The target is a cyclase from Actinomycetes.

Target sequence: MPTLYIEHPVTDFATWKTAFDRFAGARADAGVRRHRVRRPVDDPAYVVVDLDFDDVAGAERFLGFLKSTVWGSPENAPALAGAPRTRILETAEDHQGSEPSTST

Starting minibinder: SEVEKLMEKIDEEELELFLRFLAREVPEIEDDEEARRFVEKDMRQFLKAQGIVKGDEQEELLKALAETLFKLLPEYREKERKERAAKQ

This is the structural model for those sequences.
């Protein structure tokens, strides 16, 4: 399951999160199965987002949408405070530790 | 036409994402001028980002491409209306 990884500075988190939430429909249309929003512990004016897709093509299409419709528009990205950095990642290992299995 | 040829250069799935976004997030307002200005601004940004025009230097072409997108938008607004009704 590939992931579109995004990070960038923001003017403030609350404004960014309000705008982010407006795109829930666009994420669903693009095939985002799950997202995670994180913040650096040492920088409250910065966001890190993981968006999981079924395939790389979906991740690439949504990245194109973000570049063409969102990040170039102050109305759609009112909290953007610097150039986003992105990567499309594949999972090389996904390990859940510490919990013993209770099934076969 | 030149407009039709340029429209064919746009990635179809990205165009669909854009038009579905507009249909969902920009409500139909009976004050067409305000709604149209907002939508047209996003359309112009989208078209410039596709790299098929040289930005504002090709204003007439950009305007014609935007008019083409405006003609497609009602189809996506109807899809959104049906999807909302189906969720109720």
């Amino acid at each position: 399951m590939p992931t579109l990884y995004i990070e960038h500075p923001v003017t403030d988190f609350a404004t960014w999160k309000t705008a982010f939430d407006r795109f829930a429909g666009a994420r669903a249309d693009a095939g985002v199965r799950r997202h995670r929003v994180r913040r650096p512990v040492d920088d409250p004016a910065y966001v890190v987002v993981d968006l999981d897709f079924d395939d790389v093509a979906g991740a690439e299409r949504f990245l194109g949408f973000l570049k063409s419709t969102v990040w170039g528009s102050p109305e759609n990205a009112p909290a953007l405070a610097g150039a986003p950095r992105t990567r499309i990642l594949e999972t090389a290992e996904d390990h859940q530790g510490s919990e013993p299995s209770t099934s076969t | 036409s030149e407009v039709e040829k340029l429209m064919e250069k746009i990635d179809e799935e990205e165009l669909e994402l854009f038009l579905r976004f507009l249909a969902r997030e920009v409500p139909e307002i009976e004050d067409d001028e305000e709604a149209r200005r907002f939508v047209e601004k996003d359309m112009r940004q989208f078209l410039k980002a596709q790299g098929i025009v040289k930005g504002d230097e090709q204003e007439e072409l950009l305007k014609a491409l935007a008019e083409t997108l405006f003609k497609l938008l009602p189809e996506y607004r109807e899809k959104e209306r049906k999807e909302r009704a189906a969720k109720q």

The structures and effects described here are all computed predictions, and none has been tested in an experiment.

We begin with F18H in the binder's second helix, which is predicted to weaken binding. In the starting design, F18 rests against target T69, and with histidine there the model cannot place the binder reliably. The smaller, more polar ring may be a poorer partner for the threonine's methyl group. The starting design remains the current lead.

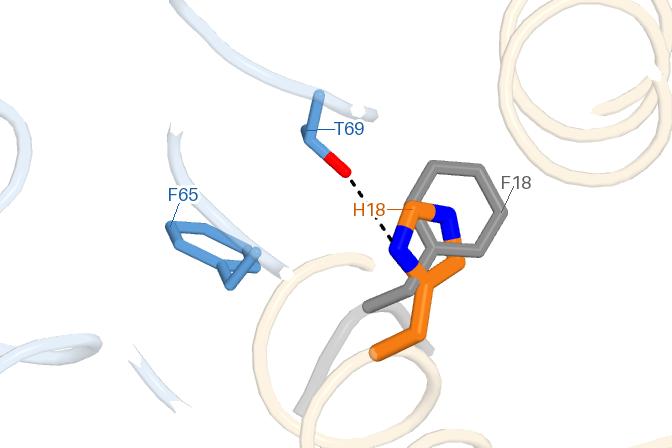
F18H beside target F65 and T69, with the old side chain in gray, the new one in orange and target residues in blue. Each close-up shows one of several predicted models, with close polar atoms joined by dashes; only those that persist from model to model count as bonds in the text.

Next come K9Q and E13G, and the modelled interaction gets stronger. Binder position 9, in the first helix, makes no lasting contact as either residue. In the second helix, E13 lies against target R61 and forms a salt bridge with it, whereas glycine only grazes it. The contacts don't explain the gain, and neither substitution can take the credit alone. Both enter the current lead.

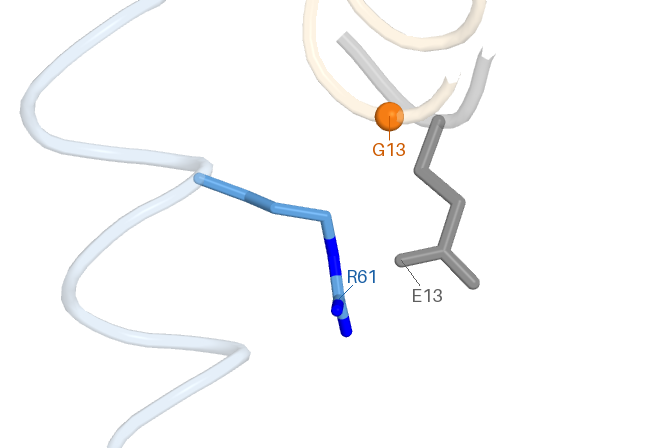
E13G beside target R61.

L73F, in the binder's fourth helix, is predicted to strengthen binding. Neither side chain keeps in touch with the target, but binder E14 gains packing against target F65 and a hydrogen bond to target S68. Perhaps the larger ring adjusts how the binder's helices sit together, and so acts from a distance. We keep F73.

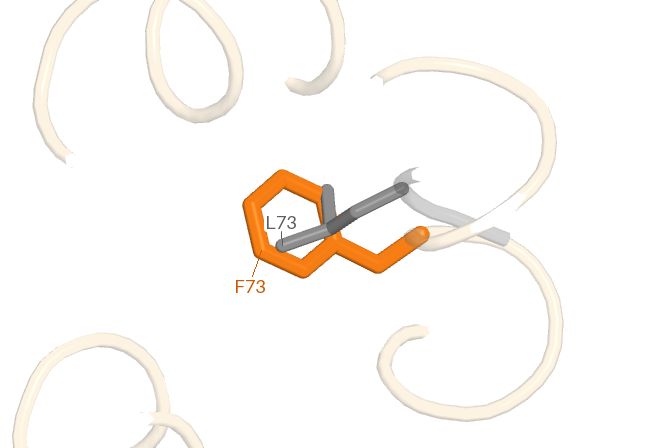
L73F, with no target residue near enough to be shown.

With L17F and F21N, both in the second helix, the modelled interaction gets much weaker. Binder L17 nestles among target D29, A30, R61, F62 and F65, while binder F21 meets target F23, F65 and T69. The mutant has no dependable docked arrangement. A ring may crowd the leucine's site, and asparagine may be too small and polar for the aromatic patch, though we cannot separate these effects. Neither is kept.

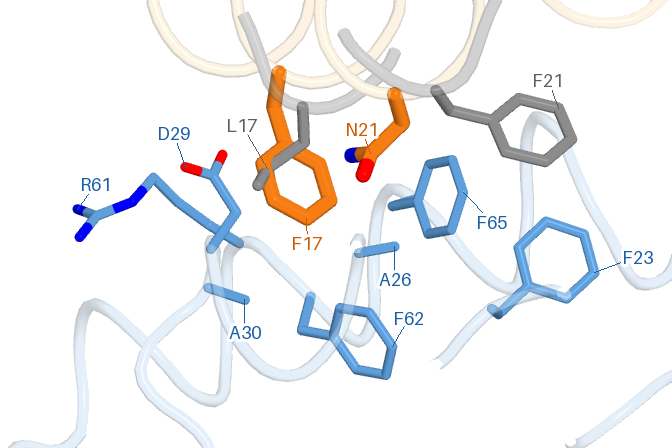
L17F and F21N among target F23, A26, D29, A30, R61, F62 and F65.

The mutant carrying L17H and R20K underperforms badly in silico. In the current lead, L17 fills its largely nonpolar site, and R20 lies along target D29 and forms a salt bridge with it. The mutant's placement is too uncertain to read new contacts from. Burying a polar histidine is a plausible cost, but the lysine's share is unknown. We discard the pair.

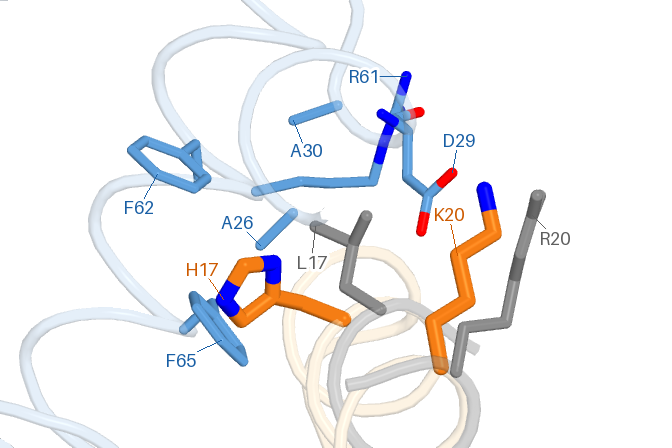
L17H and R20K overlaid on the earlier design's pose, with target A26, D29, A30, R61, F62 and F65.

Pairing G13E with R20K is predicted to impair binding severely. Binder E13 recovers its packing and salt bridge with target R61. However, K20 hardly reaches target D29, so the arginine's salt bridge is gone, and binder E14 slips off target F65. Those losses may outweigh the restored bridge, although the result speaks only for this combination. The current lead is unchanged.

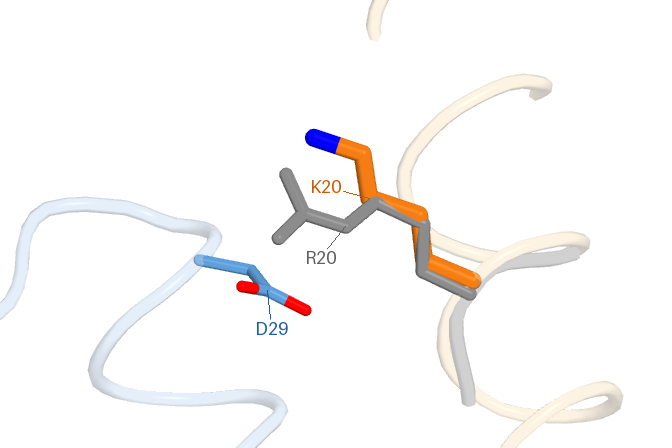
R20K beside target D29.

In the binder's third helix, D42K with Q50N is predicted to weaken binding. D42 sits near the like charge of target E75, and lysine removes that repulsion while forming a hydrogen bond to target S73. Binder position 50 only brushes target S68 with either amide. This looks like favorable chemistry, so the contacts leave the decline unexplained. We keep neither substitution.

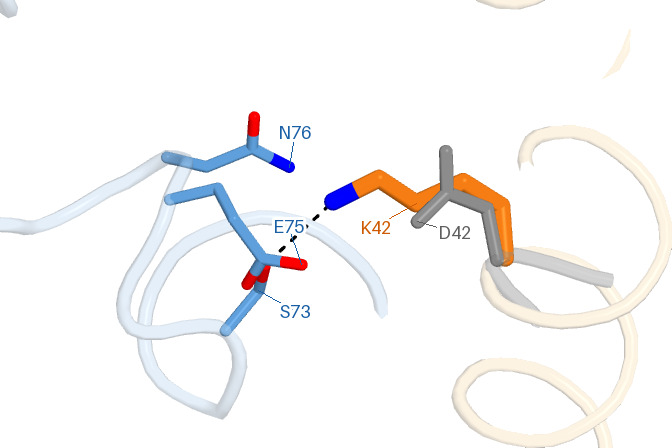
D42K near target S73, E75 and N76.

Now take E14I with D42Q, a mutant that outperforms the current lead in silico. Binder E14 touches target G64 and F65 and hydrogen bonds to S68, whereas isoleucine lies against target R61 and G64. Binder Q42 sheds the negative charge near target E75 and hydrogen bonds to N76. Nearby, binder K41 gains packing with target E75, and binder Q45 a hydrogen bond to target S73. Nonpolar packing and a better polar match to this loop may both contribute, and both substitutions go forward.

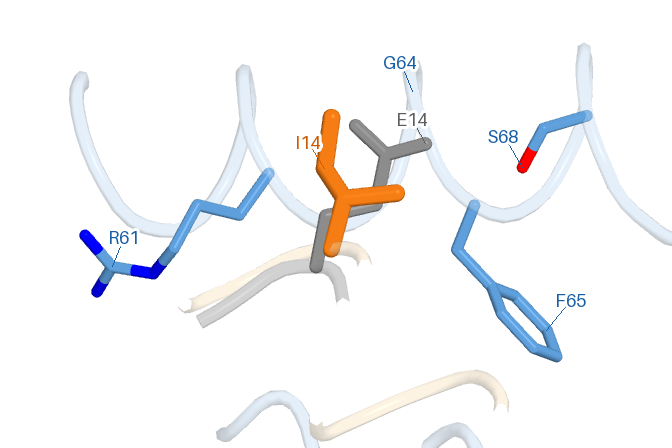
E14I among target R61, G64, F65 and S68.

G13E with K41R leaves predicted binding about the same. Binder E13 again forms its salt bridge with target R61, but binder I14 loses contact with that arginine. R41 preserves the salt bridge to target E75, while the packing there passes to binder F38. These exchanges may simply cancel, and we stay with the current lead.

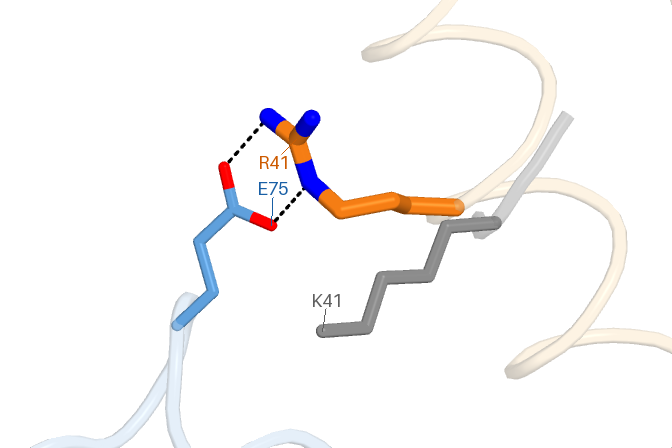
K41R beside target E75.

R20M together with F21L is predicted to weaken binding sharply. Methionine cannot reproduce the salt bridge from binder R20 to target D29, and leucine lacks the ring that binder F21 sets against target F23 and F65. No trustworthy complex emerges. Hydrophobicity alone may not be enough at position 21, though this pair cannot establish that. Both are dropped.

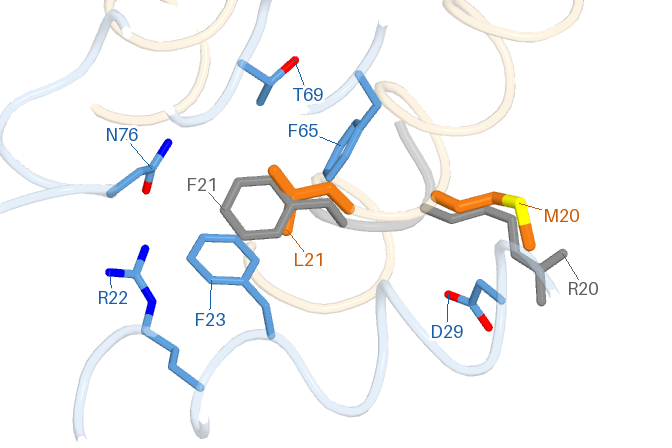
F21L and R20M with target R22, F23, D29, F65, T69 and N76.

With L17K and E25L, the modelled interaction becomes far weaker. One substitution puts a charge where binder L17 meets target A30, F62 and F65, close to the positive R61. The other removes the salt bridge between binder E25, also in the second helix, and target R22. Either could be why the model finds no convincing fit, and neither is retained.

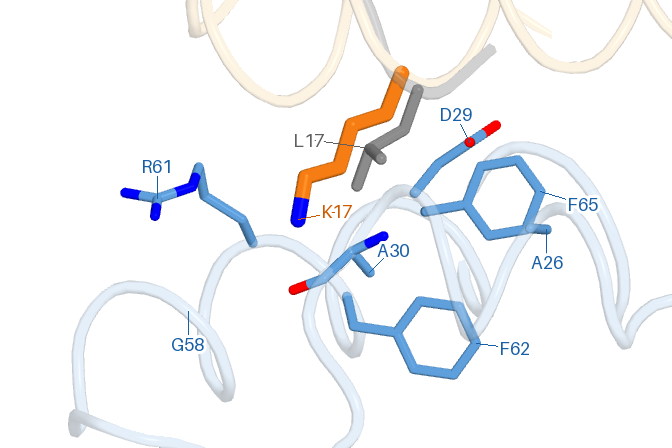
L17K overlaid on the earlier design's pose, with target A26, D29, A30, G58, R61, F62 and F65.

At the same positions, L17W with E25D underperforms by a wide margin in silico. The binder's position is again uncertain. Tryptophan may be too bulky for the space leucine occupies, and aspartate keeps the charge but may fall short of target R22. The current lead holds on to L17 and E25.

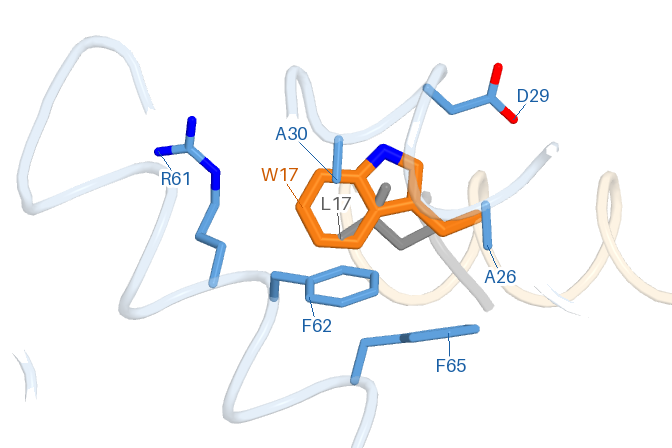
L17W among target A26, D29, A30, R61, F62 and F65.

F18R, on its own, is predicted to impair binding greatly. Like phenylalanine, the arginine leans on target T69, and it even adds hydrogen bonds to T69 and the backbone of target S68. Those bonds may not repay the cost of stripping water from a charged group. Together with the histidine result, this suggests a preference for a nonpolar ring, so F18 stays.

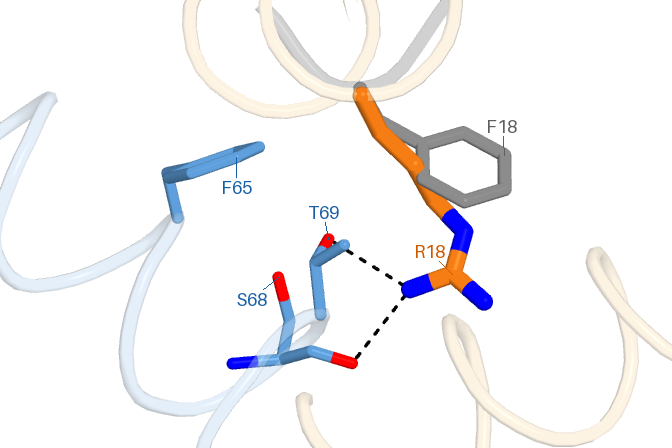
F18R beside target F65, S68 and T69.

Combining K41A and F46D in the third helix makes the modelled interaction much weaker. Alanine gives up the lysine's packing and salt bridge with target E75. Binder D46 still touches target S68, as F46 does, and adds packing and a hydrogen bond with target T69. The missing bridge, a partly buried carboxylate or both could be responsible. We leave this mutant behind.

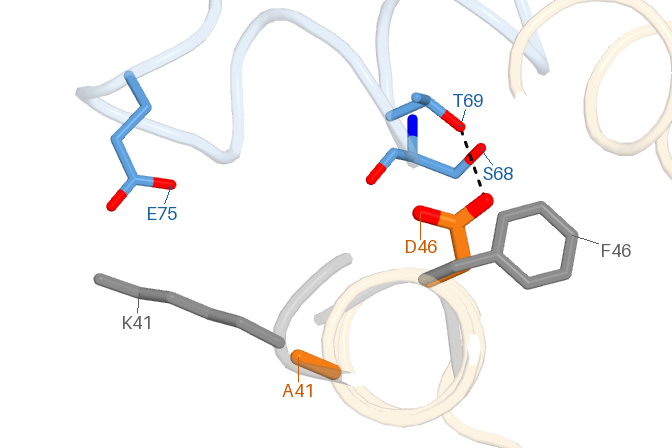
F46D and K41A with target S68, T69 and E75.

R20K with Q50L is predicted to improve binding. Binder K20 stays against target D29, though without the salt bridge, and L50 settles onto target S68, which glutamine only skims. Binder F21 also reaches target N76, and binder Q42 adds a hydrogen bond to target S73. Better packing may offset the lost bridge, but neither substitution is tested alone. R20K thus appears in mutants with opposite outcomes, a reminder that partners and background matter. Both join the current lead.

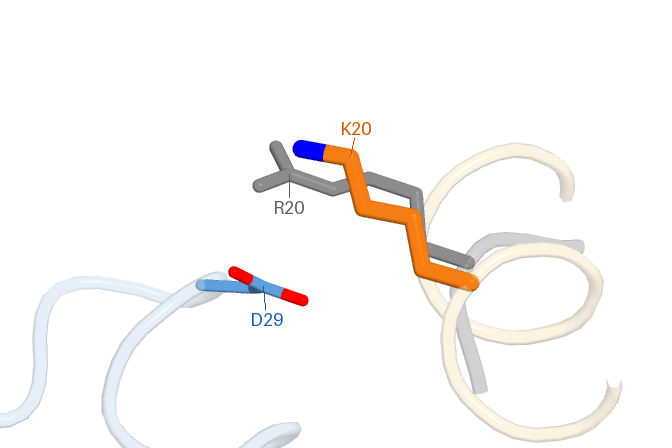
R20K next to target D29.

M43Q, in the third helix, underperforms in silico. Neither residue has a persistent target contact, yet binder F21 loses its contact with target N76, and binder Q42 its hydrogen bond to target S73. Methionine may support the binder's own core in a way that polar glutamine cannot. We retain M43.

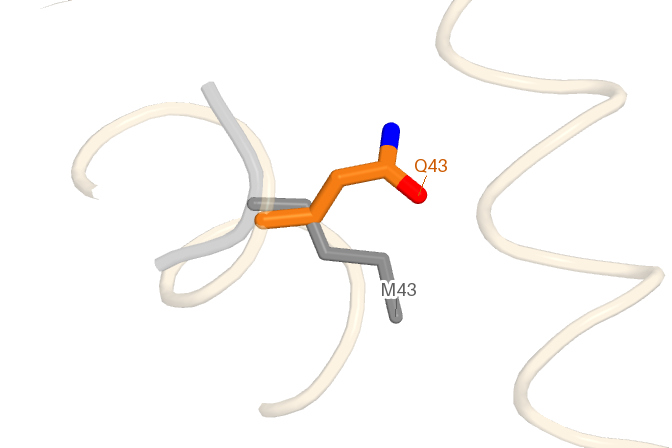
M43Q, with no target residue close enough to appear.

The best design overall therefore carries K9Q, E13G, E14I, R20K, D42Q, Q50L and L73F. It is predicted to bind far better than the starting design, and its interface is modelled with confidence.

Final sequence: SEVEKLMEQIDEGILELFLKFLAREVPEIEDDEEARRFVEKQMRQFLKALGIVKGDEQEELLKALAETLFKLFPEYREKERKERAAKQ

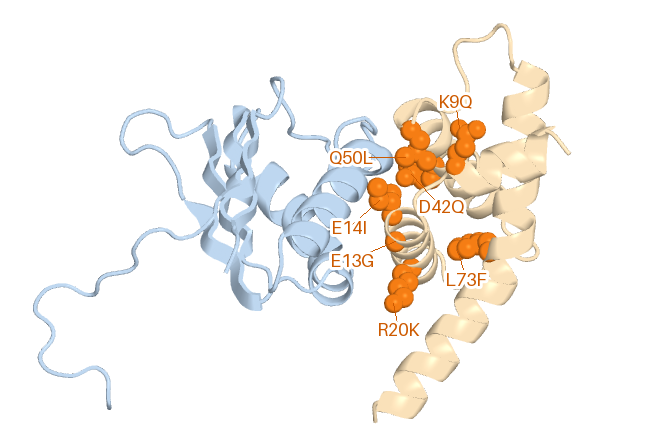
The whole final complex, with the target in pale blue, the binder in pale orange and side chains that differ from the start as orange spheres.

So what does this target want from a binder? The predictions favor a nonpolar face on the binder's second helix. That means leucine at 17 against target A30, F62 and F65, phenylalanine at 21 against target F23 and F65, and phenylalanine at 18 on target T69. Binder I14 extends this face toward target R61 and G64. At its edge, binder R24 and E25 pair with the opposite charges of target D29 and R22, while the best design does without salt bridges from binder positions 13 and 20.

On the third helix, the predictions favor a positive side chain at 41 for target E75, and neutral amides at 42 and 45 for the target loop containing S73 and N76. Nonpolar F46, A49 and L50 gather around target S68. Away from the interface, binder M43 and F73 are preferred, possibly as supports for the fold.

The modelled results argue against bulky, polar or charged replacements for binder L17, against losing the ring at 21, and against an acid at 46, although each comes paired with another substitution. Single substitutions speak more directly against histidine or arginine at 18 and glutamine at 43. Above all, an extra hydrogen bond or salt bridge does not guarantee stronger predicted binding, especially when it costs a well-placed nonpolar side chain.